# Antibody recognition of a helical surface on 4a-hydroxytetrahydrobiopterin dehydratase

A surface that mixes nonpolar and charged side chains asks a binder to cover the former without stranding the latter away from water or a partner. This site on 4a-hydroxytetrahydrobiopterin dehydratase from Spirochaetota poses that problem to an antibody Fv. All structures and outcomes here are computed, and none has been confirmed by experiment.

Target sequence: MKENNLSTKTCKPCEGTEKPLGKIEVTNFFNSLEGWVLTNEETLLYREYKMKNFMEAIDFINMIAKIAEEQGHHPDLHLINYKFLKIELSTHTIGGLSQNDFIMAAKINEIL

Starting Fv: VH: QVQLQQSGPDVVRPGVSVKISCKGSGYTFTDYLMHWVKQSHAKSLEWIGVIDTDDGKTKYNQKFKGKAAITVDKSSSTAYLELARLTSEDSAIYYCASRKLFNAMQYWGQGTSVTVSS VL: DIVLTQSPATLSVTPGDSVSLSCRASQTILFLVHWYQQKSHESPRLLIKYADKRESGIPSRFSGSGSGTDFTLSINSVETEDFGMYFCQQSYGKTWTFGAGTKLELK

Predicted complex (target, then binder):
Amino acid sequence: MKENNLSTKTCKPCEGTEKPLGKIEVTNFFNSLEGWVLTNEETLLYREYKMKNFMEAIDFINMIAKIAEEQGHHPDLHLINYKFLKIELSTHTIGGLSQNDFIMAAKINEIL
Amino acid sequence: QVQLQQSGPDVVRPGVSVKISCKGSGYTFTDYLMHWVKQSHAKSLEWIGVIDTDDGKTKYNQKFKGKAAITVDKSSSTAYLELARLTSEDSAIYYCASRKLFNAMQYWGQGTSVTVSS
Amino acid sequence: DIVLTQSPATLSVTPGDSVSLSCRASQTILFLVHWYQQKSHESPRLLIKYADKRESGIPSRFSGSGSGTDFTLSINSVETEDFGMYFCQQSYGKTWTFGAGTKLELK
């Protein structure tokens, strides 16, 4: 039984009054999250993958897309040099990170 | 035509180890992950673990840590499952199964029966 | 570990019947469920991957559906070659698990 269990949570639409997560909450979510990098003064979460080939990268992107559509929260996806995929998460409407960014990152971790 | 050919059945005494082989042919061996699955006499299926055939990295079901060791020989396109300190609870059919990273277990070996007799 | 509960344990049917096999997960597994058929004395055979994607070469009478915790394998107009065991399997968790299976047998 996972205590933090981010990957089982559902993303929620941002309300107009929401603010970015505070430093303590970012730290707690980030510490439970394997493989991601926290950058841009804690406003951006990213992970990079070196895939075996182009089609493996496309297959991964399509699985991420299915999750993103179901959750209503979409990462930026950068496929460069045919097999290098960088996934970026942030919540542009609040200028920083929301719980949704961590929920999406955790879900993406489970499809590998 | 993809084929996973497993070694033949083993009848062994308690306390020894056994090593099962699984040779893949008809595909690029290092493009696929190799899984091992145990099927006991109650027909239940248990995932043992997986090896990335290219770099040799493994993941195990915690239940099988200390019991099972998965290895690969890339030059012969063969994966191995070694089972240590066998007991009657280890008597089962063991399958290898191969898949690409974003796929399910698409190709299966014929199974290897292991019988631990007292 | 994520528990997959399959029901019913046994389905007795006549060829031509349409059936549904249930797989329920103890927590969300998104769409990361796969279905296998195992006939007597044979290895498992992949039928459906990722909840609803039929594997190449599998007859169109097999279909899958569901997301989250509740998943269904449907067989439209069962044929005599379909009798055997059916297992669901999840690939969401760190430890992959199988359901206990549903036996499809001739009534």

Antibody residues are marked VH or VL and numbered sequentially along each chain. Each design is made from the best one so far, called the parent.

## CDR-H3 and CDR-L1 at the nonpolar patch

Design 1 is VH L101I + VL K53I. VH L101 rests against target E56 and L112, while VL K53 has no consistent partner. Binding by this variant is predicted to trail that of the parent by a wide margin, with no reliable pose. Branching closer to the backbone may disturb CDR-H3, although the two mutations are not separated.

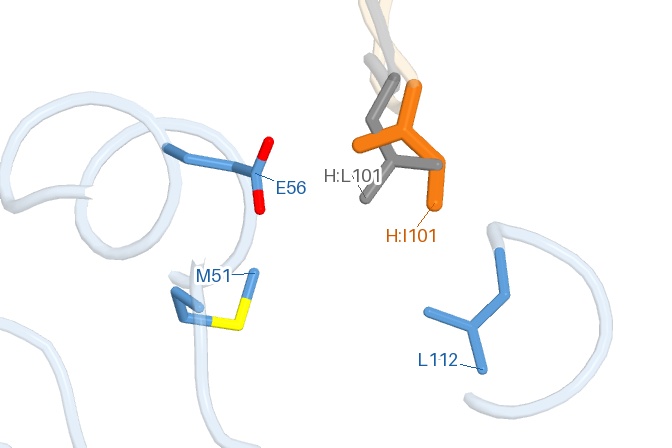
VH L101I beside target M51, E56 and L112, with the old side chain gray, the new one orange and target residues blue. These views use one predicted model apiece and draw its polar contacts as dashes; the discussion ignores those that don't recur across predictions.

Design 2, VL F31M + VL L32F, alters neighbors in CDR-L1. VL F31 covers target M63, K66 and I67, and VL L32 meets target I111. For this variant, we would expect binding to be far weaker than the parent's. No dependable complex emerges, perhaps because moving the aromatic ring along by one position spoils the fit.

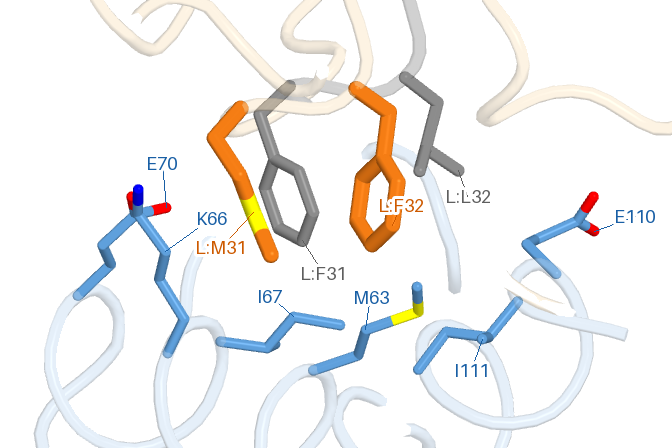
VL F31M + VL L32F with target M63, K66, I67 and I111.

Design 3 is VH F102A + VL L32I. VH F102 lies among target M51, E56, D59, F60, M63 and L112, and VL L32 touches target I111. Should these mutations be made, recognition of the target is predicted to deteriorate sharply. The pose becomes uncertain, plausibly because alanine cannot fill the space left by the ring, though the VL change may contribute.

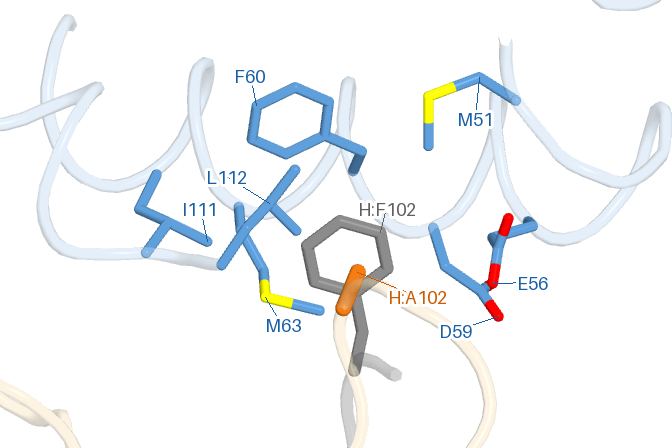
VH F102A among target M51, E56, D59, F60, M63 and L112.

Design 4, VH L101K + VH F102Y, replaces the leucine touching target E56 and L112 together with that same phenylalanine. Predicted binding surpasses that of the parent, and both mutations are carried forward.

VH K101 keeps the contact with target E56. VH Y102 lies against target M51, E56, F60, I111 and L112, and forms a backbone-to-backbone hydrogen bond with the last of these. VH R99 also gains a hydrogen bond to that residue's backbone, the salt bridge to target K52 passes from VH D52 to VH D54, and VL L32 reaches target E110. Meanwhile, VL L30 leaves target I67, and VL Y92 loses its bond to the backbone of target S7. Lysine may suit its acidic neighbor, and the reseated loop may hold the end of the target chain better, but neither mutation can be credited alone.

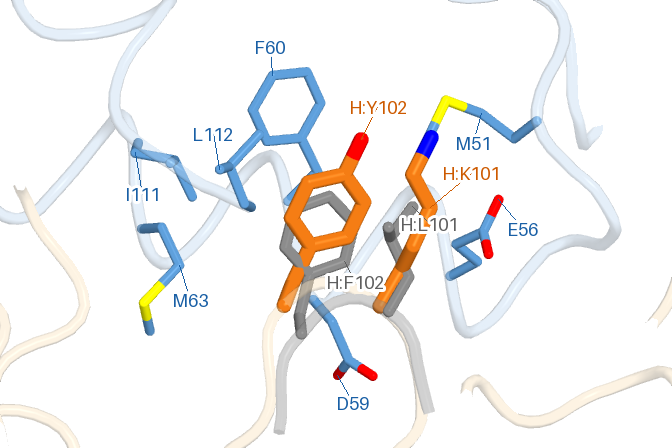
VH L101K + VH F102Y with target M51, E56, F60, I111 and L112.

## CDR-H3 and the surrounding loops

Design 5 is VH K101N + VL K94M. VH K101 contacts target E56, whereas VL K94 in CDR-L3 makes no lasting contact. We would expect much weaker binding than the parent's, and the Fv cannot be placed reliably. Asparagine may lack the reach that lets both leucine and lysine pack here, although the VL mutation could also matter.

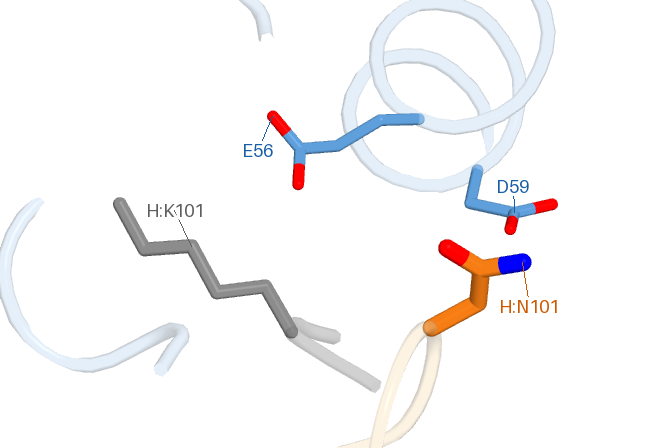
VH K101N, laid onto the parent's pose, with target E56 and D59.

Design 6, VH K57E + VH K100S, replaces lysines in CDR-H2 and CDR-H3, neither in regular contact with the target. Should both be changed, modelled recognition deteriorates severely, leaving no trustworthy pose. Direct contacts do not explain this. A loss of positive charge opposite a partly acidic surface is one possibility, and altered loop shape is another.

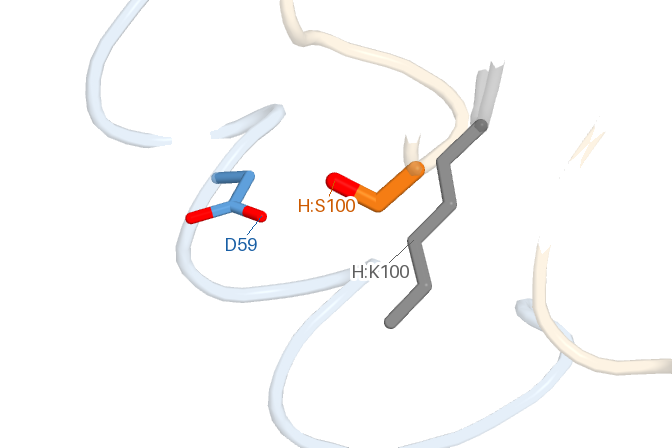
VH K100S with target D59.

Design 7 is VH Y102L + VL Y50D. VH Y102 occupies the patch around target M51, F60 and L112, and VL Y50 in CDR-L2 leans on target M63. Binding is predicted to fall far behind the parent's, without a settled pose. Leucine probably covers less than a ring does, and aspartate would put a charge beside a nonpolar methionine.

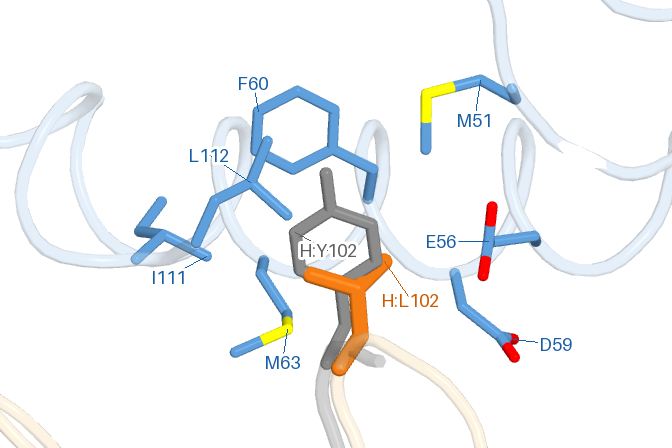
VH Y102L among target M51, E56, F60, M63 and L112.

Design 8, VH Y102H + VL T28I, changes the same tyrosine and a CDR-L1 threonine that touches target T8. Here we would expect binding to be much weaker than the parent's. The complex is poorly defined. The smaller, more polar histidine ring may match the patch badly, though added bulk at VL 28 is an alternative cause.

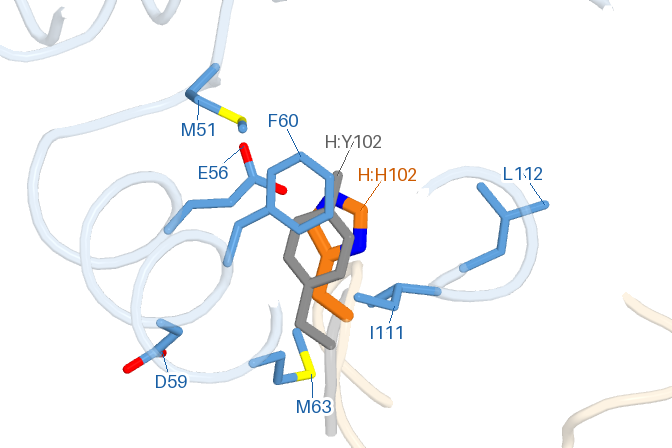
VH Y102H among target M51, E56, F60, I111 and L112.

## The VL contacts and the flank of CDR-H3

Design 9 is VL L30I + VL D52E. VL L30 lies against target K107, and VL D52 forms a salt bridge with target K66. With these mutations, recognition is predicted to deteriorate. Both interactions persist, so the contacts offer no explanation; the altered branching or longer acid may simply fit less comfortably.

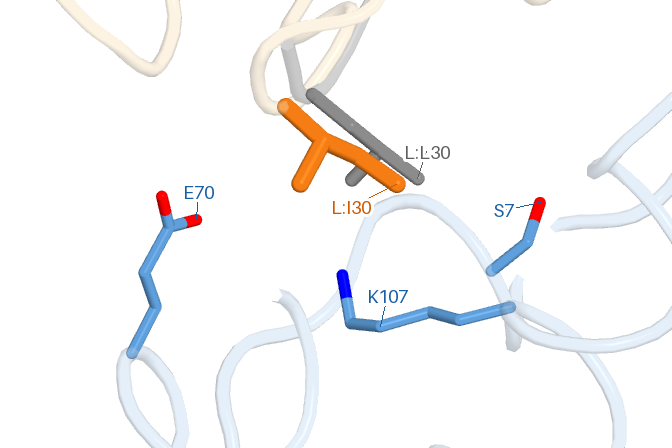
VL L30I with target S7, E70 and K107.

Design 10 is VH N103S + VL L30M. VH N103 only grazes target L112, while VL L30 again starts against target K107. Computed binding exceeds that of the parent, and this design takes its place.

VH S103 remains marginal, but VL M30 spans target I67, K107 and E110. VH Y102 also gains target D59, and VL F31 gains target E70. Flexible, unbranched methionine plausibly reaches further across the helices, although serine may help by adjusting CDR-H3.

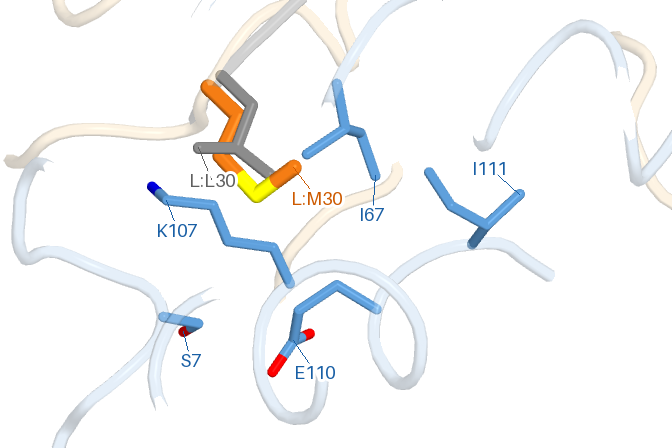
VL L30M with target I67, K107, E110 and I111.

Design 11, VH S103W + VL Y50R, replaces the serine skimming target L112 and the tyrosine on target M63. We would expect far weaker binding than the parent's. No convincing arrangement is found. Tryptophan may crowd the end of the target chain, and arginine may be a poor cover for methionine.

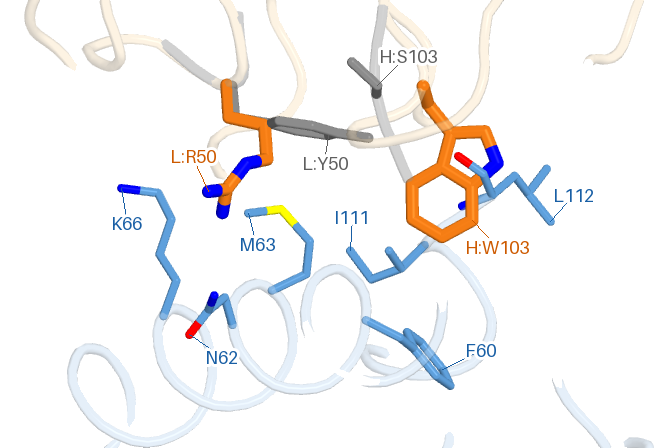
VH S103W + VL Y50R, laid onto the parent's pose, with target F60, M63, K66 and L112.

## The aromatic contacts and the rim

Design 12 is VH D31Q + VH Y102F. VH D31 in CDR-H1 touches target K52, and VH Y102 contacts target M51, E56, D59, F60, I111 and L112. Should this pair be introduced, predicted recognition worsens.

VH Q31 only brushes target K52 and N53. VH F102 retains the backbone hydrogen bond but trades target D59 for M63. VL M30 loses target I67 and E110, and VL Y92 no longer packs against target S7. The tyrosine hydroxyl, the acid near target K52, or both may therefore help seat the whole Fv.

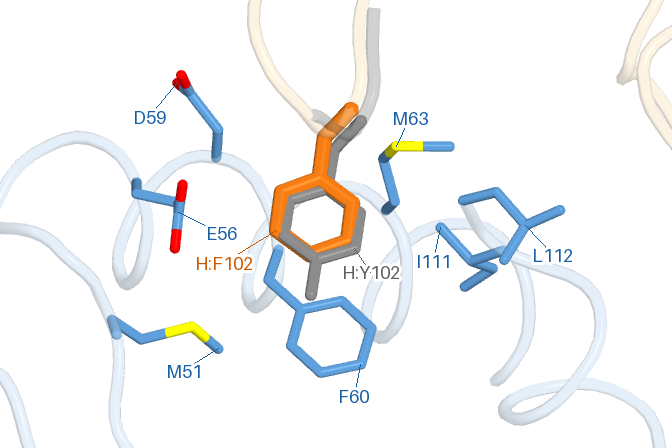
VH Y102F among target M51, D59, F60, M63 and L112.

Design 13 is VH K59Y + VL F31R. VH K59 in CDR-H2 makes glancing contact with target L112, while VL F31 covers target K66, I67, E70 and I111. Modelled binding trails the parent's greatly, and no pose can be trusted. Arginine would bring a charge to two isoleucines and a lysine, a likely mismatch, though the new tyrosine may also interfere.

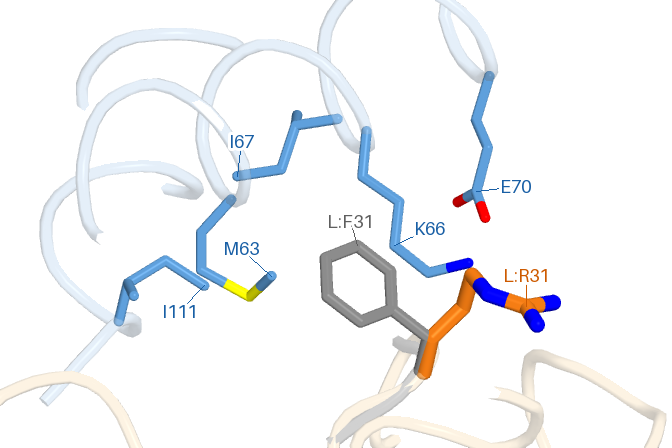
VL F31R, laid onto the parent's pose, with target K66, I67, E70 and I111.

Design 14, VH S103P + VL Y50G, again changes the residues beside target L112 and M63, respectively. Its expected binding is far weaker than the parent's, and its placement is unresolved. Glycine removes the ring that covers the methionine, and proline may force CDR-H3 into an unsuitable shape.

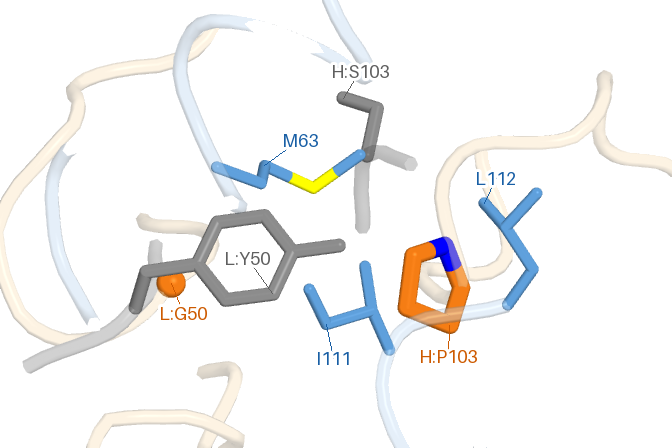
VH S103P + VL Y50G with target M63, I111 and L112.

Design 15 is VL T28S + VL K53I. VL T28 touches target T8, and in this parent VL K53 lies against target M63. Should these mutations be made, recognition is predicted to improve, and both are kept.

VL S28 retains target T8, VL I53 only skims target M63 and K66, and VL Y92 loses its packing on target S7 while keeping a hydrogen bond to it. These contacts do not account for the gain. VL K53I also appears in design 1, which suggests that VH L101I causes the loss there, although the backgrounds differ.

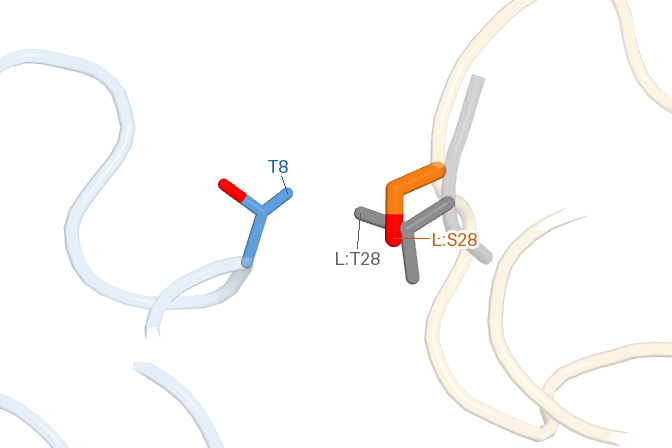
VL T28S with target T8.

## The whole interface

Design 15 is the best overall, with predicted binding far better than that of the starting Fv. It carries VH L101K + F102Y + N103S and VL T28S + L30M + K53I.

Final Fv: VH: QVQLQQSGPDVVRPGVSVKISCKGSGYTFTDYLMHWVKQSHAKSLEWIGVIDTDDGKTKYNQKFKGKAAITVDKSSSTAYLELARLTSEDSAIYYCASRKKYSAMQYWGQGTSVTVSS VL: DIVLTQSPATLSVTPGDSVSLSCRASQSIMFLVHWYQQKSHESPRLLIKYADIRESGIPSRFSGSGSGTDFTLSINSVETEDFGMYFCQQSYGKTWTFGAGTKLELK

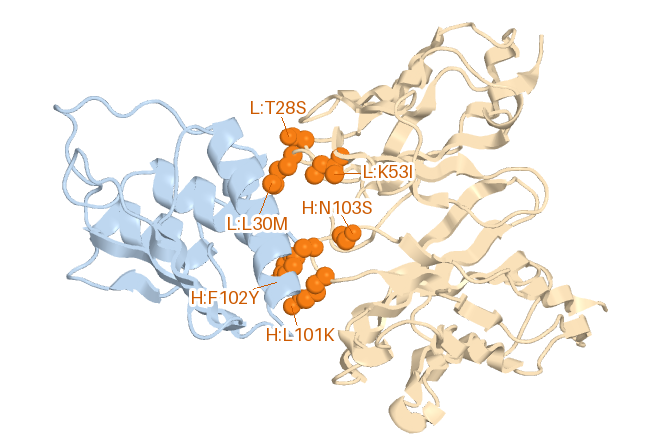
The final complex, with the target pale blue, the binder pale orange and side chains that differ from the start as orange spheres.

The predictions favor an aromatic core: tyrosine at VH 102 against target M51, F60, I111 and L112, phenylalanine at VL 31 over target I67 and I111, and tyrosine at VL 50 on target M63. Beside it they favor long, flexible side chains, with VH K101 at target E56 and VL M30 at target K107 and E110, while serine suffices at VH 103 and VL 28. Polar links complete the interface: VH D54 and VL D52 pair with target K52 and K66, VH R99 bonds to the backbone of target L112, and VL Y92 bonds to target S7.

Because the mutations come in pairs, preferences at single positions remain inferences. With that caution, the predictions argue against shrinking or charging the core aromatics, placing isoleucine at VH 101 or VL 30, putting tryptophan or proline at VH 103, and removing the lysines at VH 57 and VH 100 together.